Interviewer: The target is a Roadblock/LAMTOR2 domain-containing protein from the Hyaloscypha hepaticicola/Rhizoscyphus ericae species complex: MQNSSSNFSQTLERLSSKPGVIASLVIDRSSNALLKSTGSFTFWNASTSTSTPTPAGNASSTNGIVPETSTADSGTSFATTILGYVASTSGLVRHMDSEDDLKLLRVRTKKHEIVIVPDPKFIFVVVHEVSA

The starting design is an 88-residue minibinder: QNSLEESILSFLQEFEDRIENDEDAEEVIEEFEDFFGDDFEEFMDKIEELEEGEEEGLDEEEEEELYMLYIIAKVYFILFRDELERKQ

In silico complex, binder last:
Amino acid sequence: MQNSSSNFSQTLERLSSKPGVIASLVIDRSSNALLKSTGSFTFWNASTSTSTPTPAGNASSTNGIVPETSTADSGTSFATTILGYVASTSGLVRHMDSEDDLKLLRVRTKKHEIVIVPDPKFIFVVVHEVSA
Amino acid sequence: QNSLEESILSFLQEFEDRIENDEDAEEVIEEFEDFFGDDFEEFMDKIEELEEGEEEGLDEEEEEELYMLYIIAKVYFILFRDELERKQ
């Protein structure tokens, strides 16, 4: 846990404590970097270029251990992917009206919903389960 | 200072408590969205009114943290509206 101890981190934890919420992220648009994340990213398969080489180590690769990464590792891969979809969807919005902006992007699947709130400086993302 | 942020966090906690206590959730959501306003500038105006007499404005880093908190609060309200619609 970072020692920043800002109220911002507390707010992210409150979002993650809502029933069904599994992860949240804040992405800096100027640097394309993941600033903060909470929760678990086991829903996300980091399929692009090599994730950490650790899970696929030498001949002694462990059996039965899911390649579980730190939040930063899987979260970074997820954030990069989200950035791409936000850019693409923003293009769709500008095609409809060049003066308009994407304000909310929601992706609902059978098991999950990803709520993405882009703004000029940051992108906020919450992932929650859709069950019940 | 952090007292401003703590006040906002207390508002979010109060919002959660009122929703869980079967208060009129649509009305509660509207009250809290009205507090945060339509954009960040309106939110900052309300915050400055609450802090009456403070001459020292927020520096850029403090304002950015408040902006991040403001956006998170709006995401929070979106999630609660979805949950409310499911209860109906």
């Amino acid at each position: 846990m970072q020692n920043s101890s800002s109220n911002f981190s507390q707010t992210l934890e409150r979002l993650s404590s809502k029933p069904g919420v599994i992860a949240s992220l804040v992405i800096d648009r100027s640097s394309n970097a993941l600033l903060k994340s909470t929760g678990s990213f086991t829903f996300w398969n980091a399929s692009t270029s090599t994730s950490t080489p650790t899970p696929a180590g030498n001949a002694s690769s462990t059996n039965g251990i899911v390649p579980e990464t730190s939040t930063a590792d899987s979260g970074t891969s997820f954030a990069t992917t989200i950035l791409g979809y936000v850019a693409s969807t923003s293009g769709l919005v500008r095609h409809m009206d060049s003066e308009d902006d994407l304000k909310l992007l929601r992706v609902r699947t059978k098991k999950h919903e990803i709520v993405i709130v882009p703004d000029p400086k940051f992108i906020f993302v919450v992932v929650h389960e859709v069950s019940a | 200072q952090n007292s401003l942020e703590e006040s906002i966090l207390s508002f979010l906690q109060e919002f959660e408590d009122r929703i869980e206590n079967d208060e009129d959730a649509e009305e509660v959501i509207e009250e809290f969205e009205d507090f945060f306003g339509d954009d960040f500038e309106e939110f900052m105006d309300k915050i400055e009114e609450l802090e009456e007499g403070e001459e020292e404005g927020l520096d850029e880093e403090e304002e950015e943290e408040l902006y991040m908190l403001y956006i998170i609060a709006k995401v929070y309200f979106i999630l609660f509206r979805d949950e409310l619609e499911r209860k109906q």

How does it sit?

Designer: Its fourth helix lays M68, I71, I72 and V75 across a hydrophobic patch that includes target F8, V117, F122 and F124. Its first helix meets target N7 and T11. Every structure and outcome here comes from computation, not from experiment.

Interviewer: Does the mutant with E64→P and V75→L improve on the start?

Designer: No, predicted binding declines. Binder E64 originally touches target F122, and V75 meets target V117 and V126; the mutant cannot be placed reliably. Proline may disturb the helix or leucine may crowd the patch, but their effects can't be separated.

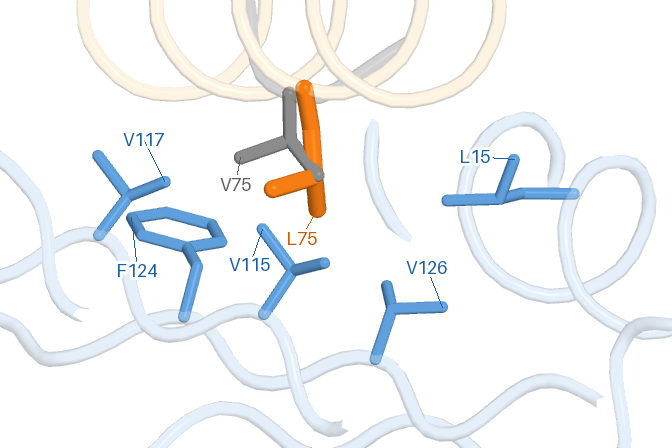
Binder change V75→L, with the old side chain gray, the new one orange, and target residues including V117, F124 and V126 blue. The close-ups each come from a single predicted structure, whose polar contacts are dashed; the text counts only contacts that most of the models share.

Interviewer: What does M68→L do to binding?

Designer: Predicted binding is essentially unchanged, so methionine stays. Leucine loses target V26 but still meets F8, F122 and F124, which may be enough for this hydrophobic site.

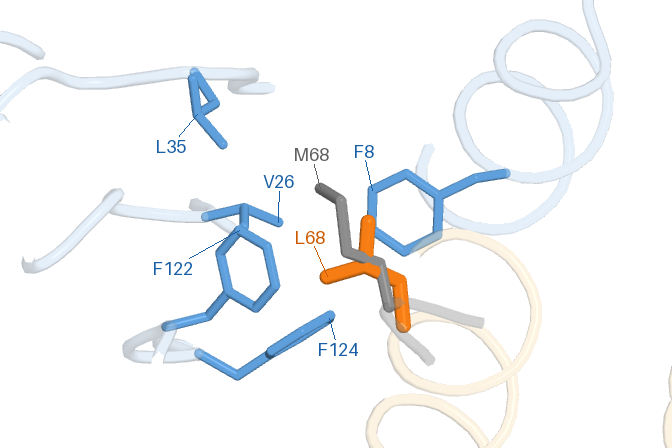
Binder change M68→L among target F8, V26, F122 and F124.

Interviewer: Is it a worse binder after L79→F and E83→D?

Designer: Yes, it is predicted to bind worse. Late in the fourth helix, L79 rests against target V126 and H128, while binder E83 has no stable partner. The mutant's placement is uncertain. The ring may be too bulky, though either change could be responsible.

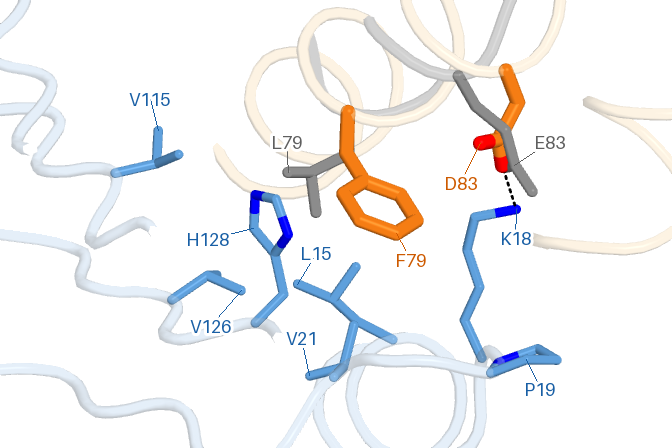
Binder changes L79→F and E83→D near target K18, V126 and H128.

Interviewer: Any benefit from L9→F?

Designer: No predicted benefit or harm, so it isn't kept. This first-helix position trades target N7 and T11 for Q10 and R14, apparently an even exchange.

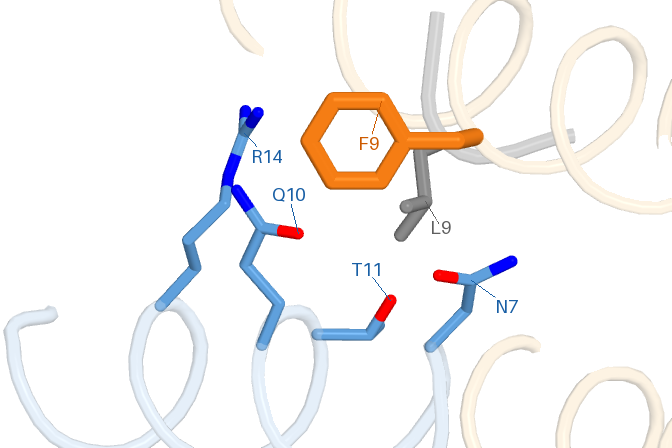
Binder change L9→F beside target N7, Q10, T11 and R14.

Interviewer: Does E16→Q favor or disfavor binding?

Designer: It disfavors binding in the prediction. Binder E16, in the first helix, only grazes target R14, and the mutant has no dependable placement. Removing the negative charge may weaken a longer-range attraction to that arginine.

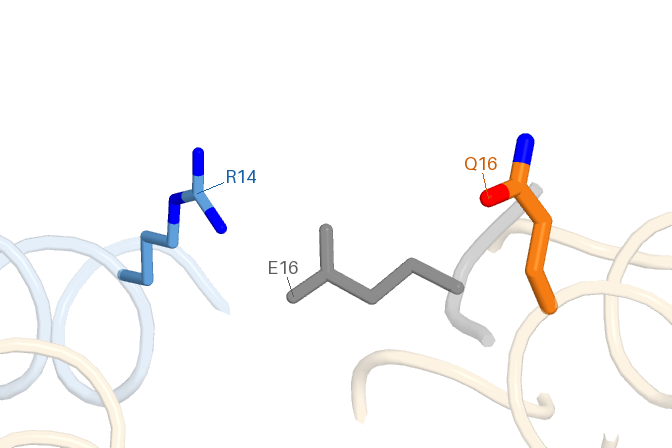
Binder change E16→Q near target R14, with the mutant laid onto the earlier design's pose.

Interviewer: Does L79→E improve binding?

Designer: No, predicted binding is on a par, and leucine stays. Glutamate still touches target V126 and now hydrogen-bonds to H128, suggesting this site tolerates polarity. Among other shifts, binder R86 gains a salt bridge to target E113, while binder F80 loses target K18.

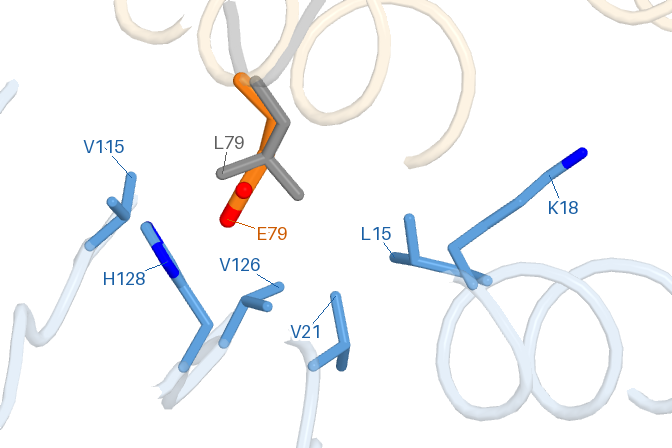
Binder change L79→E near target V115, V126 and H128.

Interviewer: What follows from E5→H with L9→H?

Designer: Predicted binding is about the same, and neither is kept. Binder E5 hydrogen-bonds to target N7, and binder L9 touches target N7 and T11. The histidine mutant can't be positioned with confidence, so contacts don't explain the tie.

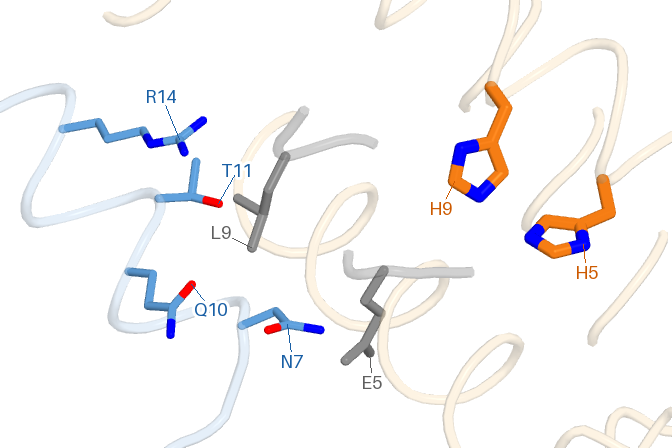
Binder changes E5→H and L9→H near target N7, Q10 and T11, with the mutant laid onto the earlier design's pose.

Interviewer: Is binding worse after E64→M and V75→K?

Designer: Yes, it is computed to be worse, so the start remains the best design so far. The original residues meet target F122, V117 and V126; the new contacts are uncertain. Burying lysine among valines is plausibly costly, but the methionine may contribute.

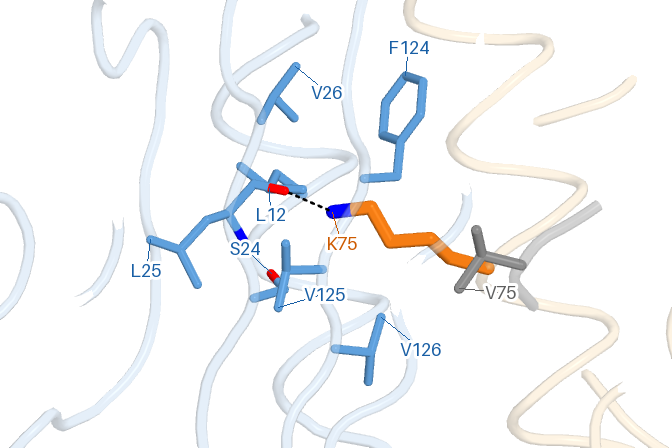
Binder change V75→K with target L12, V26, F124 and V126.

Interviewer: Is anything gained from Y67→R?

Designer: Yes, a predicted benefit, and it carries forward. Tyrosine, in the fourth helix, hydrogen-bonds to target D119. Arginine makes a salt bridge there instead, keeps touching target F122 and reaches K121. Pairing opposite charges probably explains the gain.

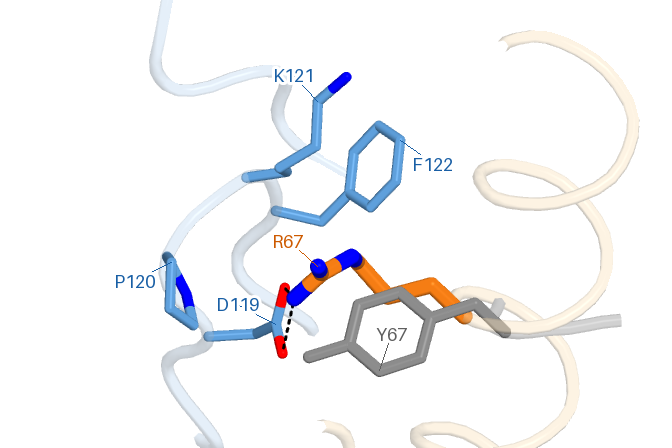
Binder change Y67→R beside target D119, K121 and F122.

Interviewer: On that background, does M68→L favor or disfavor binding?

Designer: It favors predicted binding and is kept. Both side chains touch target F8 and F122, but binder E65 gains a hydrogen bond to the target F8 backbone, and binder L69 reaches target N7. Binder E64 loses a salt bridge to target K121. Since this change is neutral in the starting design, its value seems to depend on binder R67.

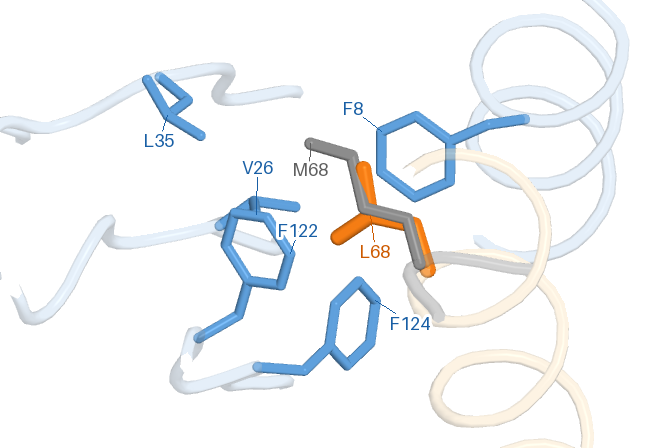
Binder change M68→L among target F8, V26, F122 and F124.

Interviewer: Does Q13→L improve on the best design so far?

Designer: No, predicted binding declines sharply. Binder Q13 hydrogen-bonds to target R14, which leucine's side chain cannot do, and the mutant's position becomes uncertain. That bond may help hold the first helix down.

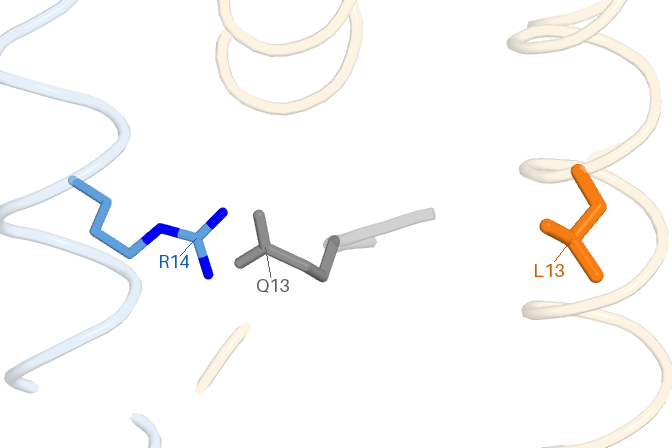
Binder change Q13→L near target R14, with the mutant laid onto the earlier design's pose.

Interviewer: What happens with V75→A and F80→L?

Designer: Predicted binding becomes stronger, and both carry forward. Alanine keeps target F124 while giving up V117 and V126; leucine touches target K18 as phenylalanine does. Binder E5 also gains a hydrogen bond to the target S9 backbone, though binder E16 loses a salt bridge to target K18. Smaller side chains may let the helix settle better, but neither earns the credit alone.

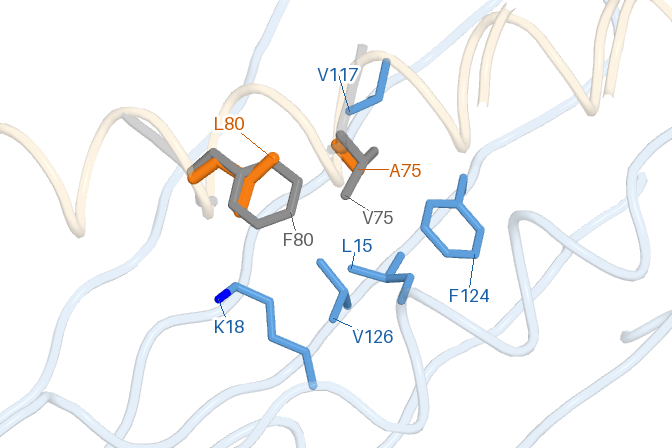
Binder changes V75→A and F80→L near target K18, V117, F124 and V126.

Interviewer: Is it a worse binder with D38→E and I71→K?

Designer: Yes, far worse in the prediction, with no trustworthy placement. Binder D38, in a loop, only brushes target K103, whereas binder I71 nestles among target V117, D119, F122 and F124. A charge in that largely hydrophobic site is the likelier cause, though it isn't tested alone.

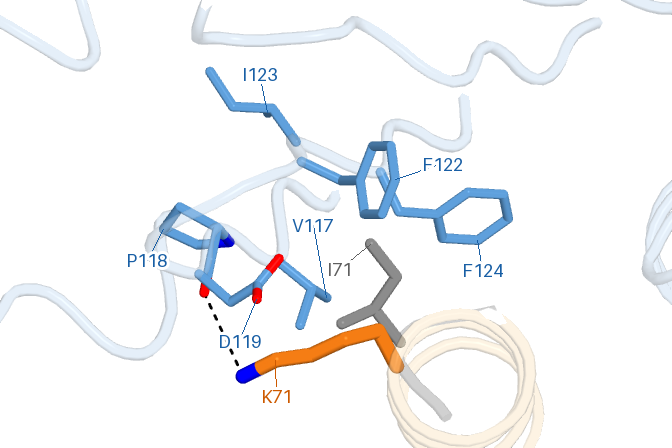
Binder change I71→K among target V117, D119, F122 and F124.

Interviewer: Any benefit from E60→Q?

Designer: Neither benefit nor harm is predicted, so it is dropped. Either side chain, early in the fourth helix, only skims target K121, so its charge seems to matter little.

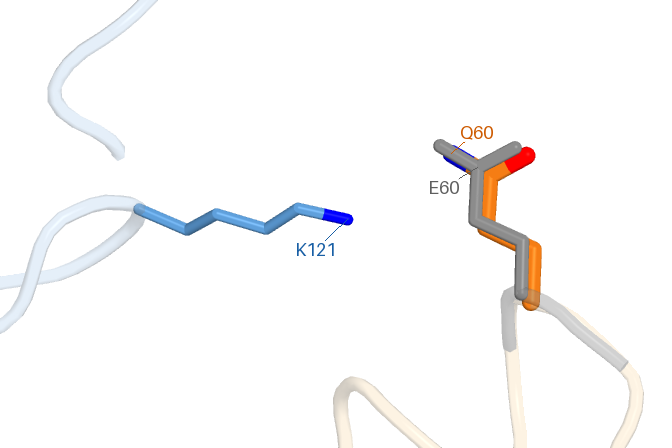
Binder change E60→Q near target K121.

Interviewer: Does reverting with R67→Y favor or disfavor binding?

Designer: It strongly disfavors predicted binding. Arginine forms a salt bridge with target D119 and lies against K121 and F122; with tyrosine, the arrangement is unresolved. This supports the inference that the charge pair matters.

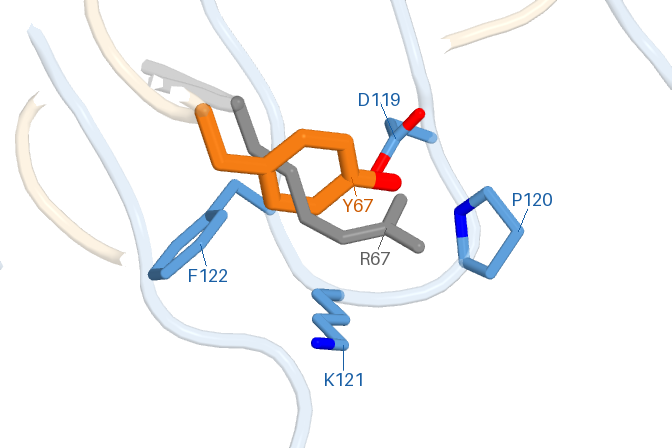
Binder change R67→Y beside target D119, K121 and F122.

Interviewer: Does E65→Q improve binding?

Designer: No, modelled binding is on a par, and glutamate stays in the fourth helix. Glutamine loses the hydrogen bond to target N7's side chain but keeps the one to its backbone, and still touches target F8. The charge appears dispensable.

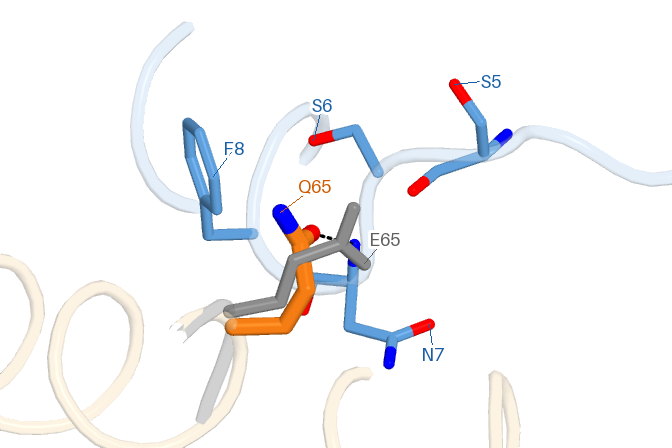
Binder change E65→Q beside target S6, N7 and F8.

Interviewer: What consequence does D39→R have?

Designer: Predicted binding becomes weaker. Binder D39, in a loop, forms a salt bridge with target K103, while arginine finds no lasting partner and may be repelled. New contacts elsewhere, including a bridge from binder E63 to target K121, apparently don't compensate.

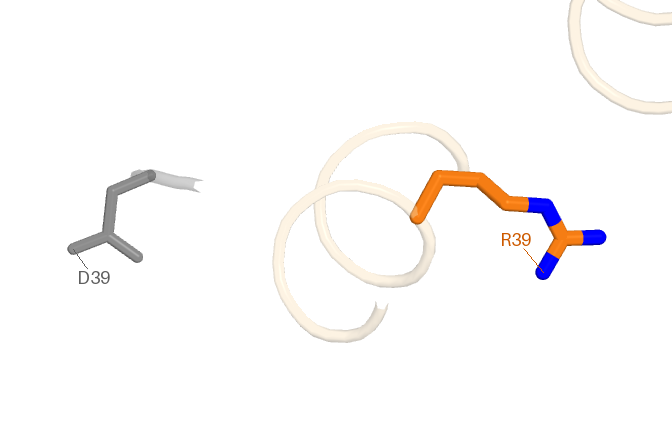
Binder change D39→R, with the old binder laid onto the new pose and no target residue close enough to draw.

Interviewer: Is binding worse after D24→G?

Designer: No, it is predicted to be better, and glycine is kept. Neither residue at this loop position holds a target contact, so direct contacts don't explain it. Glycine may relax the loop, and binder R86 no longer sits near the like-charged target R108, which might help.

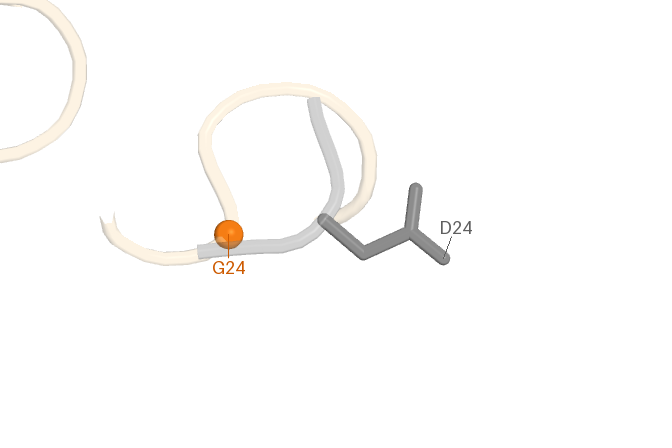
Binder change D24→G, with no target residue close enough to draw.

Interviewer: Any benefit from E5→R?

Designer: None; it is a predicted liability. Binder E5 hydrogen-bonds to the backbone of target S9, Q10 and T11, and to T11's side chain. Arginine merely touches target N7, and binder L9 loses contacts too. Glutamate probably caps the start of that target helix, where negative charge is welcome. The starting design lacks this network, which may explain why it tolerates histidine.

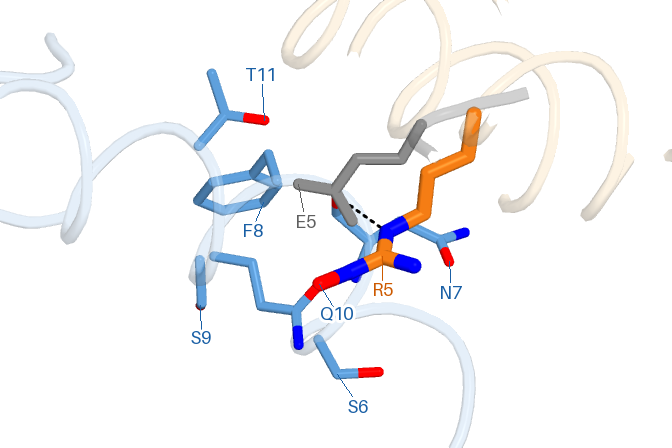
Binder change E5→R beside target N7, S9, Q10 and T11.

Interviewer: Which design is best overall?

Designer: The one carrying D24→G, Y67→R, M68→L, V75→A and F80→L. It has a confidently modelled interface and is predicted to bind far better than the start: QNSLEESILSFLQEFEDRIENDEGAEEVIEEFEDFFGDDFEEFMDKIEELEEGEEEGLDEEEEEELRLLYIIAKAYFILLRDELERKQ

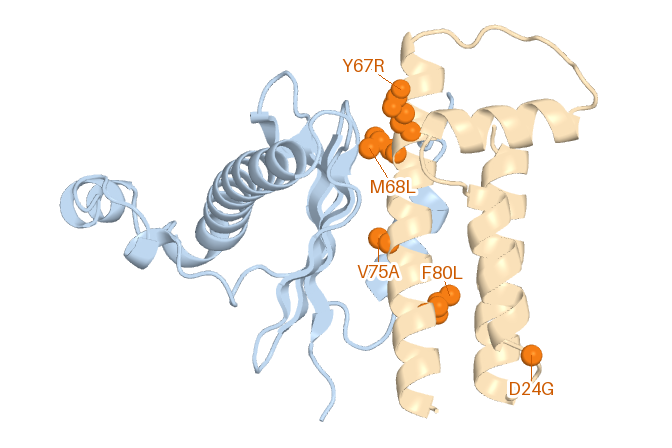
The whole final complex, with the target pale blue, the binder pale orange and the side chains that differ from the start as orange spheres.

Interviewer: What does this target want from a binder?

Designer: The predictions favor a hydrophobic helix face, with binder L68, I71 and I72 covering target F8, V117, F122 and F124. They favor smaller residues at binder 75 and 80, at least as a pair, and glycine at loop position 24.

Around that core, they favor matched polar partners: binder R67 for target D119, binder Q13 for target R14, binder D39 for target K103, binder E16 near target R14 and K18, and binder E5 against the backbone of target S9 to T11. Binder positions 60 and 65 can lose their charge, and 79 tolerates glutamate.

They disfavor removing or reversing those matched partners. Less certainly, because the evidence comes from paired changes, they disfavor lysine at binder 71 or 75, extra bulk at 75 or 79, and proline within the binding helix.